Scientist: The target is a bacterial restriction endonuclease subunit S, possibly just one domain of it.

Target sequence: ELHRLQTANPEQYQQLWEIAEAFPSGFDEEGVPRGWEEKPLPELIDFLEGPGIRNWQYTEEEDGIKFINIRCIKNGDLSLETANKITREEAFGKYAHFQLKEDDIVISTSGTLGRFALVRNEHLPLCLNTSVIRFRPIENKSTLAFLLGLASNQLQYELEARASGSVQRNFGPTHLKQISVLLPDFYLLSLHNKYISTLFELRKSNLRENDLLMKTRDVLLPKLLSGEV

Starting minibinder: MSRLERLLDKLYEASESGDLDALEEILDEAESEDDEERNEDSALALFLYVMNQPPSIPPDERRRRINQRAFRFARDYLKGIVR

Predicted starting complex, target first:
């Protein structure tokens, strides 16, 4: 009920009030919410496919920099335990512009269509590689919250539609440039992003705690710790 | 996990798997719900869902209609807050 929400969670109620004021009243003649527009992905996403790092570039050096591949992407998160590495010189020299940042979204382009993960601070430094595309929201055009939803739901639908007529097809930036999505107006996107940002930060914190627990599990019994984080 | 979070998880799982029957079941339950607190959870979950799964003009008419039902449910609830 409105009164219950207003008294129990005043800040959340105020946020929902702002969203209600910004929410469109109905649809236009084509069935699109008023004020929402179809936009091609390149206007919303700064995306980059990684370079082709070769096996002879791999290093066993302790200070080597890990690089991502599609096997690292699991269950909406990254598992880097077995990731291969390149030298620091290459990572921060030749491949400097392929370094990932916190809140980058990485999406598989082959093998497992539509799989994605959010880059967390504890994954860094981390270098992008081929068969993985980095999504980053273009400032003032889209938001992290929108791109995460896109990666998990709408983009999956588009990728499956494109794959249905192909045998062993990979996709990349050229295919992504052909996709358009329905974009809410930017003010509403901003309110939406603010409203759910706490959930994103909580999820990242929980995953960080899970990583720490797994790294110390040989000194601690798993049942005492792993079931509660 | 809150009821809102569980509803949202169900919506995303059904949407990701393309299980339109499951999406329609969630909408049917929300539209028939009389409990004000459960209606609030449903409206908020559907609001968050439509922001990530907005209606579009795809070849799949059933999916488009489902998304528009979710949009209308969330819209009607949110506009009720303003009144």
């Amino acid at each position: 009920e409105l009164h219950r929400l207003q008294t129990a969670n005043p800040e959340q109620y105020q946020q929902l009030w702002e969203i209600a004021e910004a929410f469109p009243s109905g649809f236009d003649e084509e069935g699109v919410p008023r004020g929402w527009e179809e936009k091609p992905l390149p206007e919303l996403i700064d995306f980059l496919e990684g370079p082709g790092i070769r096996n002879w570039q791999y290093t066993e050096e302790e200070d080597g920099i890990k690089f991502i591949n599609i096997r690292c992407i699991k269950n909406g998160d990254l598992s880097l335990e077995t990731a291969n590495k390149i030298t620091r010189e290459e990572a921060f020299g030749k491949y400097a512009h392929f370094q990932l940042k916190e809140d980058d979204i990485v999406i598989s382009t082959s093998g497992t269509l539509g799989r994605f993960a959010l880059v967390r601070n504890e994954h860094l430094p981390l270098c992008l590689n081929t068969s993985v595309i980095r999504f980053r929201p273009i400032e003032n055009k889209s938001t992290l919250a929108f791109l995460l939803g896109l990666a998990s739901n709408q983009l999956q639908y588009e990728l499956e539609a494109r794959a249905s007529g192909s045998v062993q097809r990979n996709f990349g930036p050229t295919h992504l440039k052909q996709i358009s999505v329905l974009l809410p107006d930017f003010y509403l996107l901003s309110l939406h992003n603010k409203y759910i940002s706490t959930l994103f930060e909580l999820r990242k914190s929980n995953l960080r705690e899970n990583d720490l627990l797994m790294k110390t599990r040989d000194v601690l019994l798993p049942k005492l710790l792993s079931g509660e984080v | 996990m809150s009821r809102l979070e569980r509803l949202l998880d169900k919506l995303y799982e059904a949407s990701e798997s393309g299980d339109l029957d499951a999406l329609e079941e969630i909408l049917d339950e929300a539209e028939s719900e009389d409990d004000e607190e459960r209606n609030e959870d449903s409206a908020l979950a559907l609001f968050l869902y439509v922001m990530n799964q907005p209606p579009s003009i795809p070849p799949d008419e059933r999916r488009r209609r489902i998304n528009q039902r979710a949009f209308r449910f969330a819209r009607d609830y949110l506009k009720g807050i303003v009144r």

Colleague: Every gain, loss or lack of effect we discuss, like every structure, is computed rather than measured.

Scientist: What happens to affinity when I to L at position 57 and R to G at position 75 are introduced into the binder?

Colleague: Predicted affinity falls sharply, with no reliable placement on the target. Loop residue I57 has no lasting contact, but R75, in helix 4, lies against target F23 and S25 and hydrogen-bonds to the S25 backbone. Glycine gives that up and may weaken the helix, though neither change is isolated.

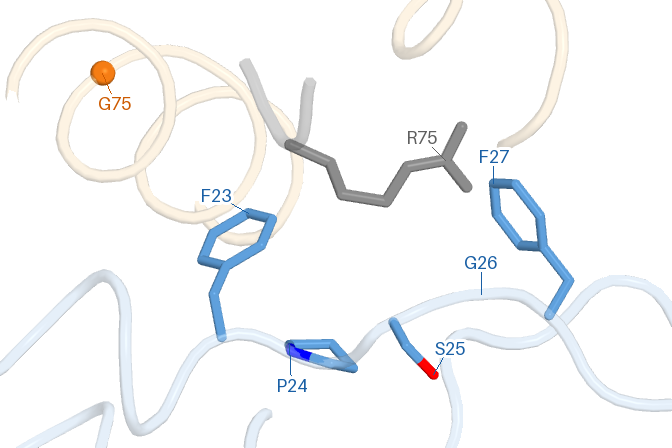
R to G at 75, overlaid on the earlier pose near target F23 and S25, with the old side chain gray, the new orange and target residues blue. Here and below, any dashes link polar atoms that lie close in one sampled model; some don't hold up in repeat predictions, and the text doesn't count them.

Scientist: Suppose I introduce M to S at 51 and Q to H at 68. What happens to binding?

Colleague: Modelled binding drops steeply, and the arrangement becomes uncertain. M51, in helix 3, nestles among target W36, P184, L188 and H192, a largely hydrophobic pocket that serine probably cannot fill. Q68 meets target F27 and bonds to the G31 backbone, so replacing it could also contribute.

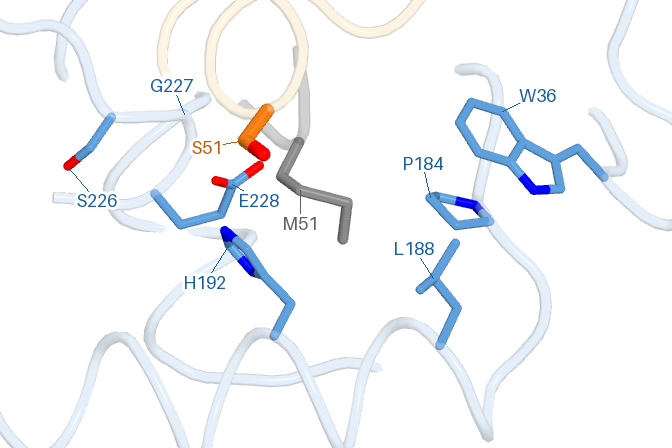
M to S at 51, with target W36, P184, L188 and H192.

Scientist: What's the likely effect of N to T at 52?

Colleague: Likely a large gain, making this the current lead. In the loop after helix 3, N52 touches only target G149, while threonine also reaches F146 and L150. Its methyl group plausibly suits that nonpolar patch. Binder F47, I57 and R63 gain contacts too, although Q68 loses its hydrogen bond.

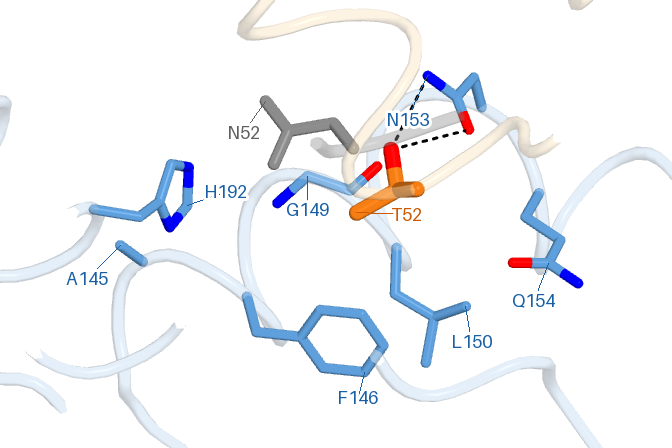
N to T at 52, with target F146, G149 and L150.

Scientist: Would F to V at 71 tighten or loosen the grip?

Colleague: Loosen it greatly, by prediction, leaving no trustworthy pose. The F71 ring projects from helix 4 into target F23, P24, F27, P33 and W36. Valine is presumably too small to span these aromatics and prolines.

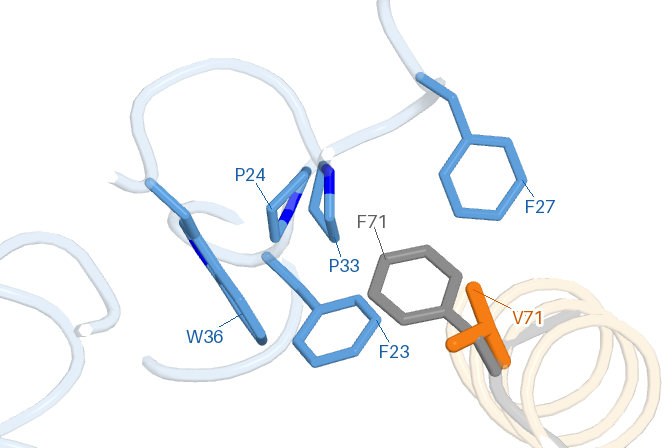
F to V at 71, overlaid on the earlier pose, with target F23, P24, F27, P33 and W36.

Scientist: How does affinity respond to P to L at 54 with P to Y at 55?

Colleague: Computed affinity falls a long way. Binder P54 touches target W36 and L182, and leucine keeps only W36. P55 rests on target F27 and P33, whereas tyrosine moves to F146, G149 and L150 and makes a backbone bond with L182. Binder T52 and F71 lose contacts, so the rearranged loop may disturb existing anchors.

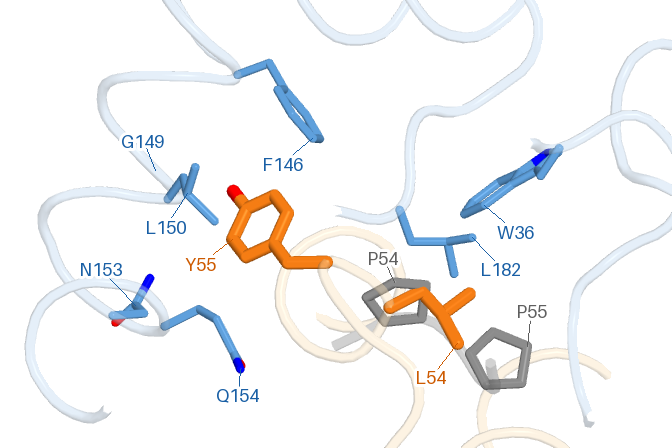
P to L at 54 and P to Y at 55, the old binder overlaid on the new pose, with target W36, F146, L150 and L182.

Scientist: If I introduce K to R at 79, what happens to binding?

Colleague: It is predicted to decrease. From helix 4, K79 hydrogen-bonds to the backbone of target A20 and F23. Arginine keeps the F23 bond and touches S25, but drops A20, and binder I57 leaves target L182. The charge is unchanged, so geometry probably matters.

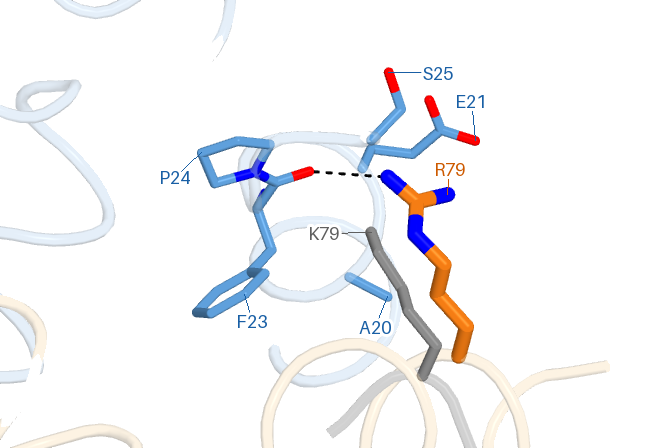
K to R at 79, with target A20, F23 and S25.

Scientist: What's the likely effect of R to W at 72 plus L to K at 78?

Colleague: Likely a heavy loss, with no dependable complex. Binder R72 leans on target F27, and L78 covers I19, A20 and F23. A charge on that greasy patch could be costly, but so could tryptophan's bulk at 72.

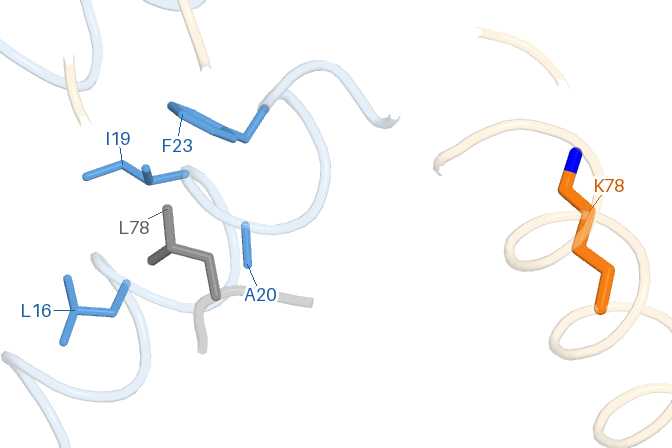
L to K at 78, overlaid on the earlier pose, with target I19, A20 and F23.

Scientist: Would L to M at 78 with K to E at 79 tighten or loosen things?

Colleague: Loosen them severely in the model, which again cannot settle on a placement. Methionine stays hydrophobic but changes the shape facing target I19, A20 and F23. Glutamate cannot donate lysine's hydrogen bonds to backbone carbonyls. Either might be responsible.

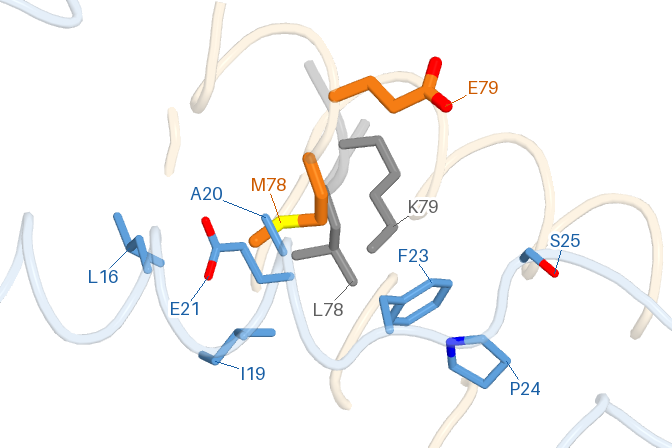
L to M at 78 and K to E at 79, with target I19, A20 and F23.

Scientist: What happens to affinity with L to I at 8?

Colleague: Predicted affinity falls. L8, in helix 1, has no persistent target contact, and isoleucine only grazes target L199. Contacts even appear elsewhere, including a salt bridge from binder E37 to target R4, so they don't explain the loss.

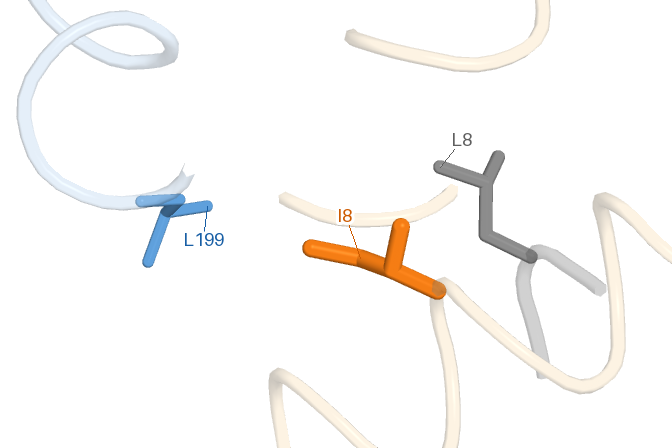
L to I at 8, with target L199.

Scientist: Say I introduce L to V at 48 and P to T at 55. What does binding do?

Colleague: Modelled binding increases, and this design becomes the current lead. The binder repositions, and valine lacks leucine's contact with target I196. T55 trades F27 and P33 for hydrogen bonds with target E38 and S180, while binder Q53 pairs backbones with L182. Unlike proline, threonine has a backbone NH, which may help the loop join that target strand, though the changes come together.

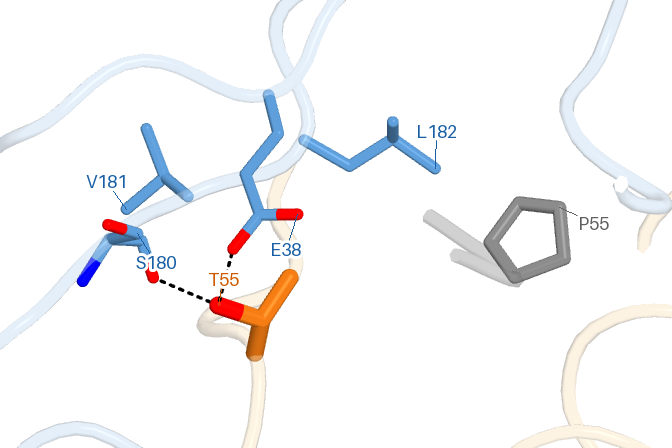
P to T at 55, the old binder overlaid on the new pose, with target E38, S180 and L182.

Scientist: What's the likely effect of E to L at 40?

Colleague: Likely a loss. E40, in helix 3, forms a salt bridge with target R4, whereas leucine merely brushes L16 and the binder settles differently. That seems a poor exchange for a charge pair.

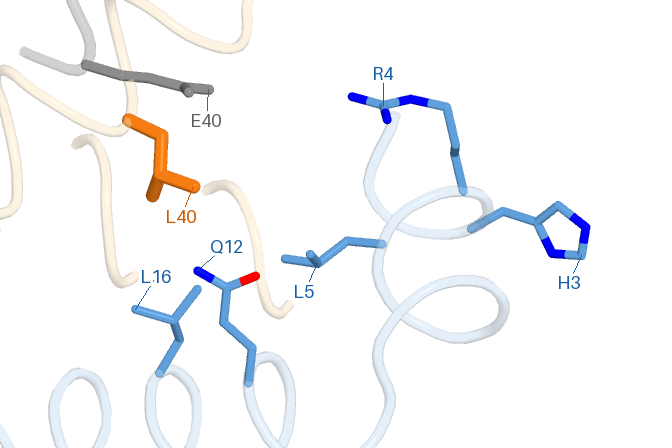
E to L at 40, with target R4 and L16.

Scientist: Would S to K at 56 and R to Q at 72 tighten or loosen the grip?

Colleague: Loosen it considerably, as computed. Loop residue S56 hydrogen-bonds to target E158, while lysine lies against E38 without a salt bridge. Q72 lacks arginine's contact with target F27. Binder E16, F47 and Y49 also lose contacts, and the blame can't be divided.

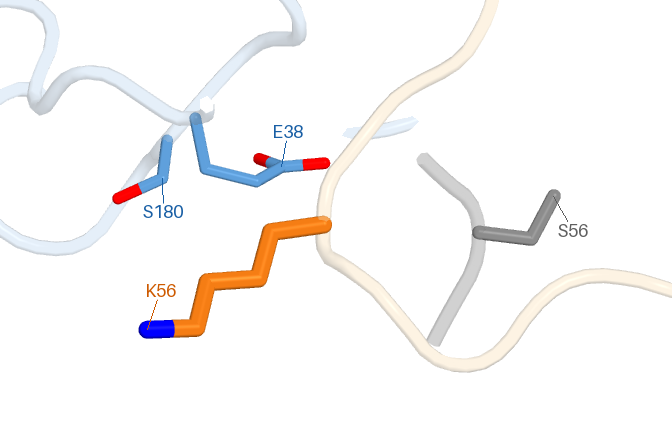
S to K at 56, the old binder overlaid on the new pose, with target E38 and S180.

Scientist: What happens to affinity with M to N at 51 and L to A at 78?

Colleague: Predicted affinity plunges, and no convincing pose remains. Asparagine brings a polar amide to the pocket around target W36, L188 and L189, and alanine offers little to cover I19, A20 and F23. Both hydrophobic anchors are probably weakened.

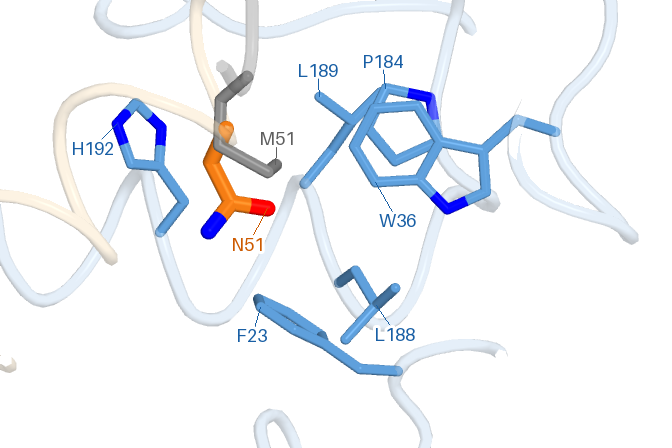
M to N at 51, with target W36, P184, L188, L189 and H192.

Scientist: If I introduce G to N at 18 and T to V at 55, what happens to binding?

Colleague: It is expected to increase, giving a new current lead. N18, in a loop, reaches target Y157 where glycine had no regular partner. V55 gives up the hydrogen bond to target E38 but keeps the backbone pairing with S180 and fits against E38, S180 and V181. The hydroxyl therefore looks dispensable, though either change could supply the gain.

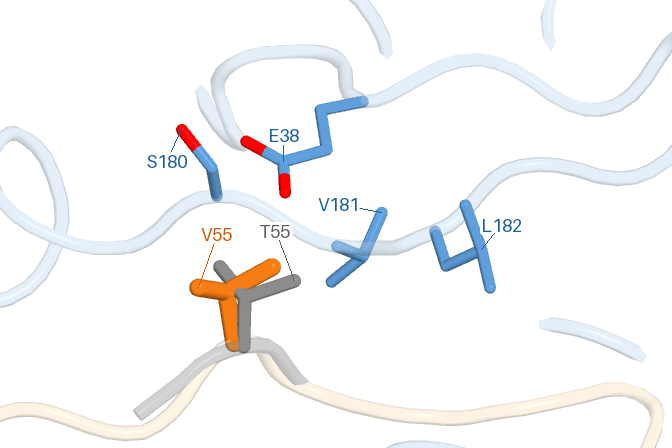
T to V at 55, with target E38, S180 and V181.

Scientist: What's the likely effect of V to S at 48 with K to A at 79?

Colleague: Likely a large loss. In the current lead, V48 touches target I196, and serine swaps that for a hydrogen bond to H192. Alanine loses both lysine bonds to the backbone of target A20 and F23, and binder E40 loses its salt bridge. The new bond apparently cannot compensate.

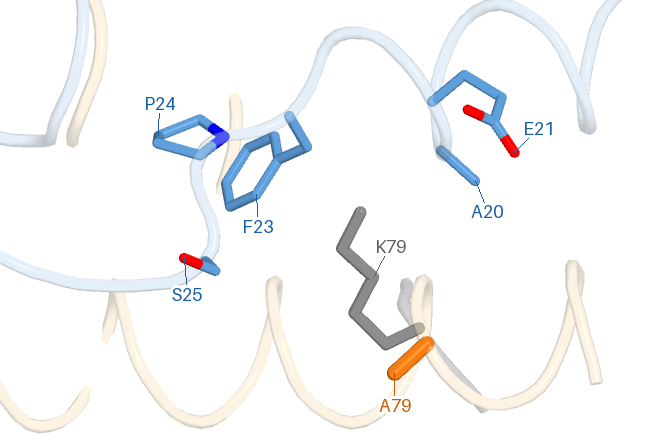
K to A at 79, with target A20 and F23.

Scientist: Would I to P at 81 tighten or loosen the hold?

Colleague: The prediction is a much looser hold. I81, near the end of helix 4, sits against target Y13, L16 and W17. Proline keeps none of those contacts and may also distort the helix.

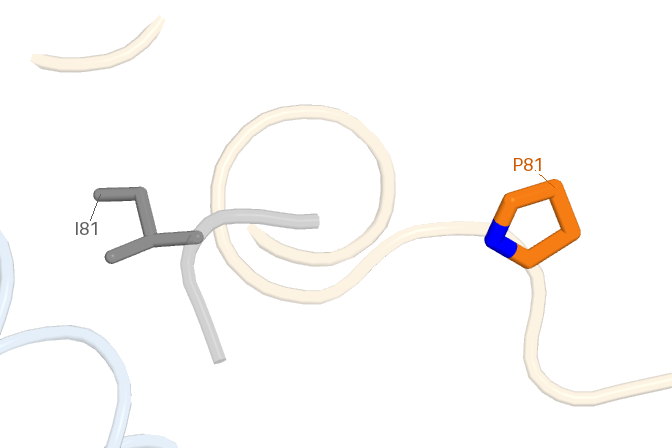
I to P at 81, the old binder overlaid on the new pose, with no target residue near enough to draw.

Scientist: What happens to affinity with R to N at 63 and F to I at 71?

Colleague: Computed affinity falls sharply as the binder moves. N63, in helix 4, loses arginine's hydrogen bond to target Q154. I71 retains target F23 and F27 but misses P24, P33 and W36. That fits the valine result, suggesting this site needs a broad ring, though position 63 may contribute.

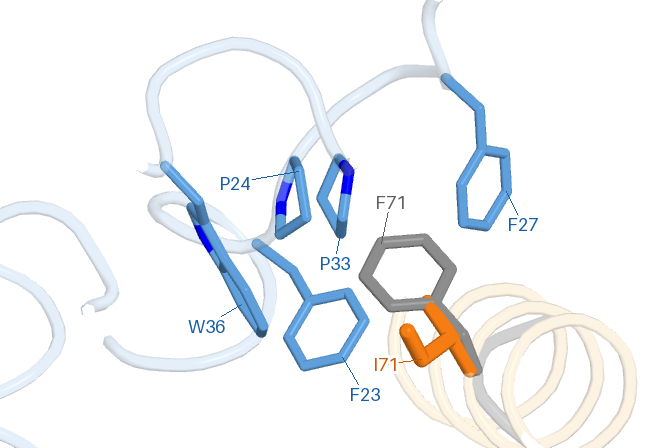
F to I at 71, with target F23, P24, F27, P33 and W36.

Scientist: And if I introduce L to I at 78, what does binding do?

Colleague: Predicted binding decreases. Isoleucine still meets target I19, A20 and F23, but the binder sits differently, and its Y12 and S15 lose contact with target N153. Branching nearer the backbone may alter how helix 4 seats.

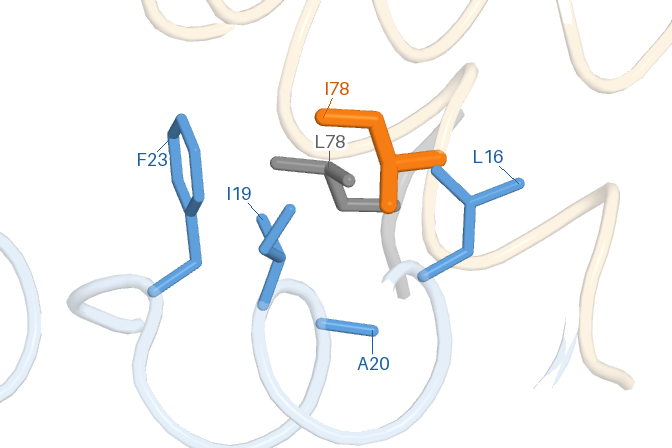
L to I at 78, with target I19, A20 and F23.

Scientist: Which design is best overall?

Colleague: The one carrying N18, V48, T52 and V55, with a confidently modelled interface and far better predicted binding than the start.

Final sequence: MSRLERLLDKLYEASESNDLDALEEILDEAESEDDEERNEDSALALFVYVMTQPVSIPPDERRRRINQRAFRFARDYLKGIVR

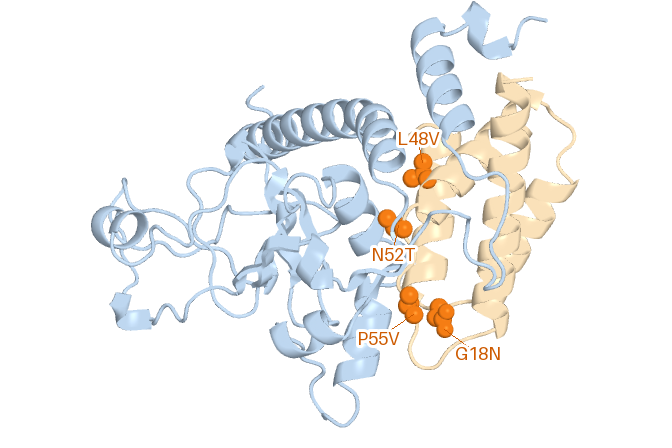
The final complex, target pale blue and binder pale orange, with side chains that differ from the start as orange spheres.

Scientist: So what does this target want from a binder?

Colleague: The predictions favor well-fitted hydrophobic anchors: aromatic F71 in the target's F23, F27 and W36 cluster, long M51 beside W36 and L188, leucine at 78 over I19 and A20, and I81 against Y13 and W17. In the loop, they favor threonine at 52 against target F146 and L150, and a small branched residue at 55 pairing backbones with S180, though that is only seen alongside other changes. Around these, they favor acidic E40 facing target R4, and lysine at 79 bonding to the target backbone.

They argue against shrinking the anchors or making them polar, proline at 81, and probably bulky replacements at 54 and 55. Even conservative swaps at 8, 78 and 79 lower predicted binding, so similar chemistry is no guarantee of a similar fit.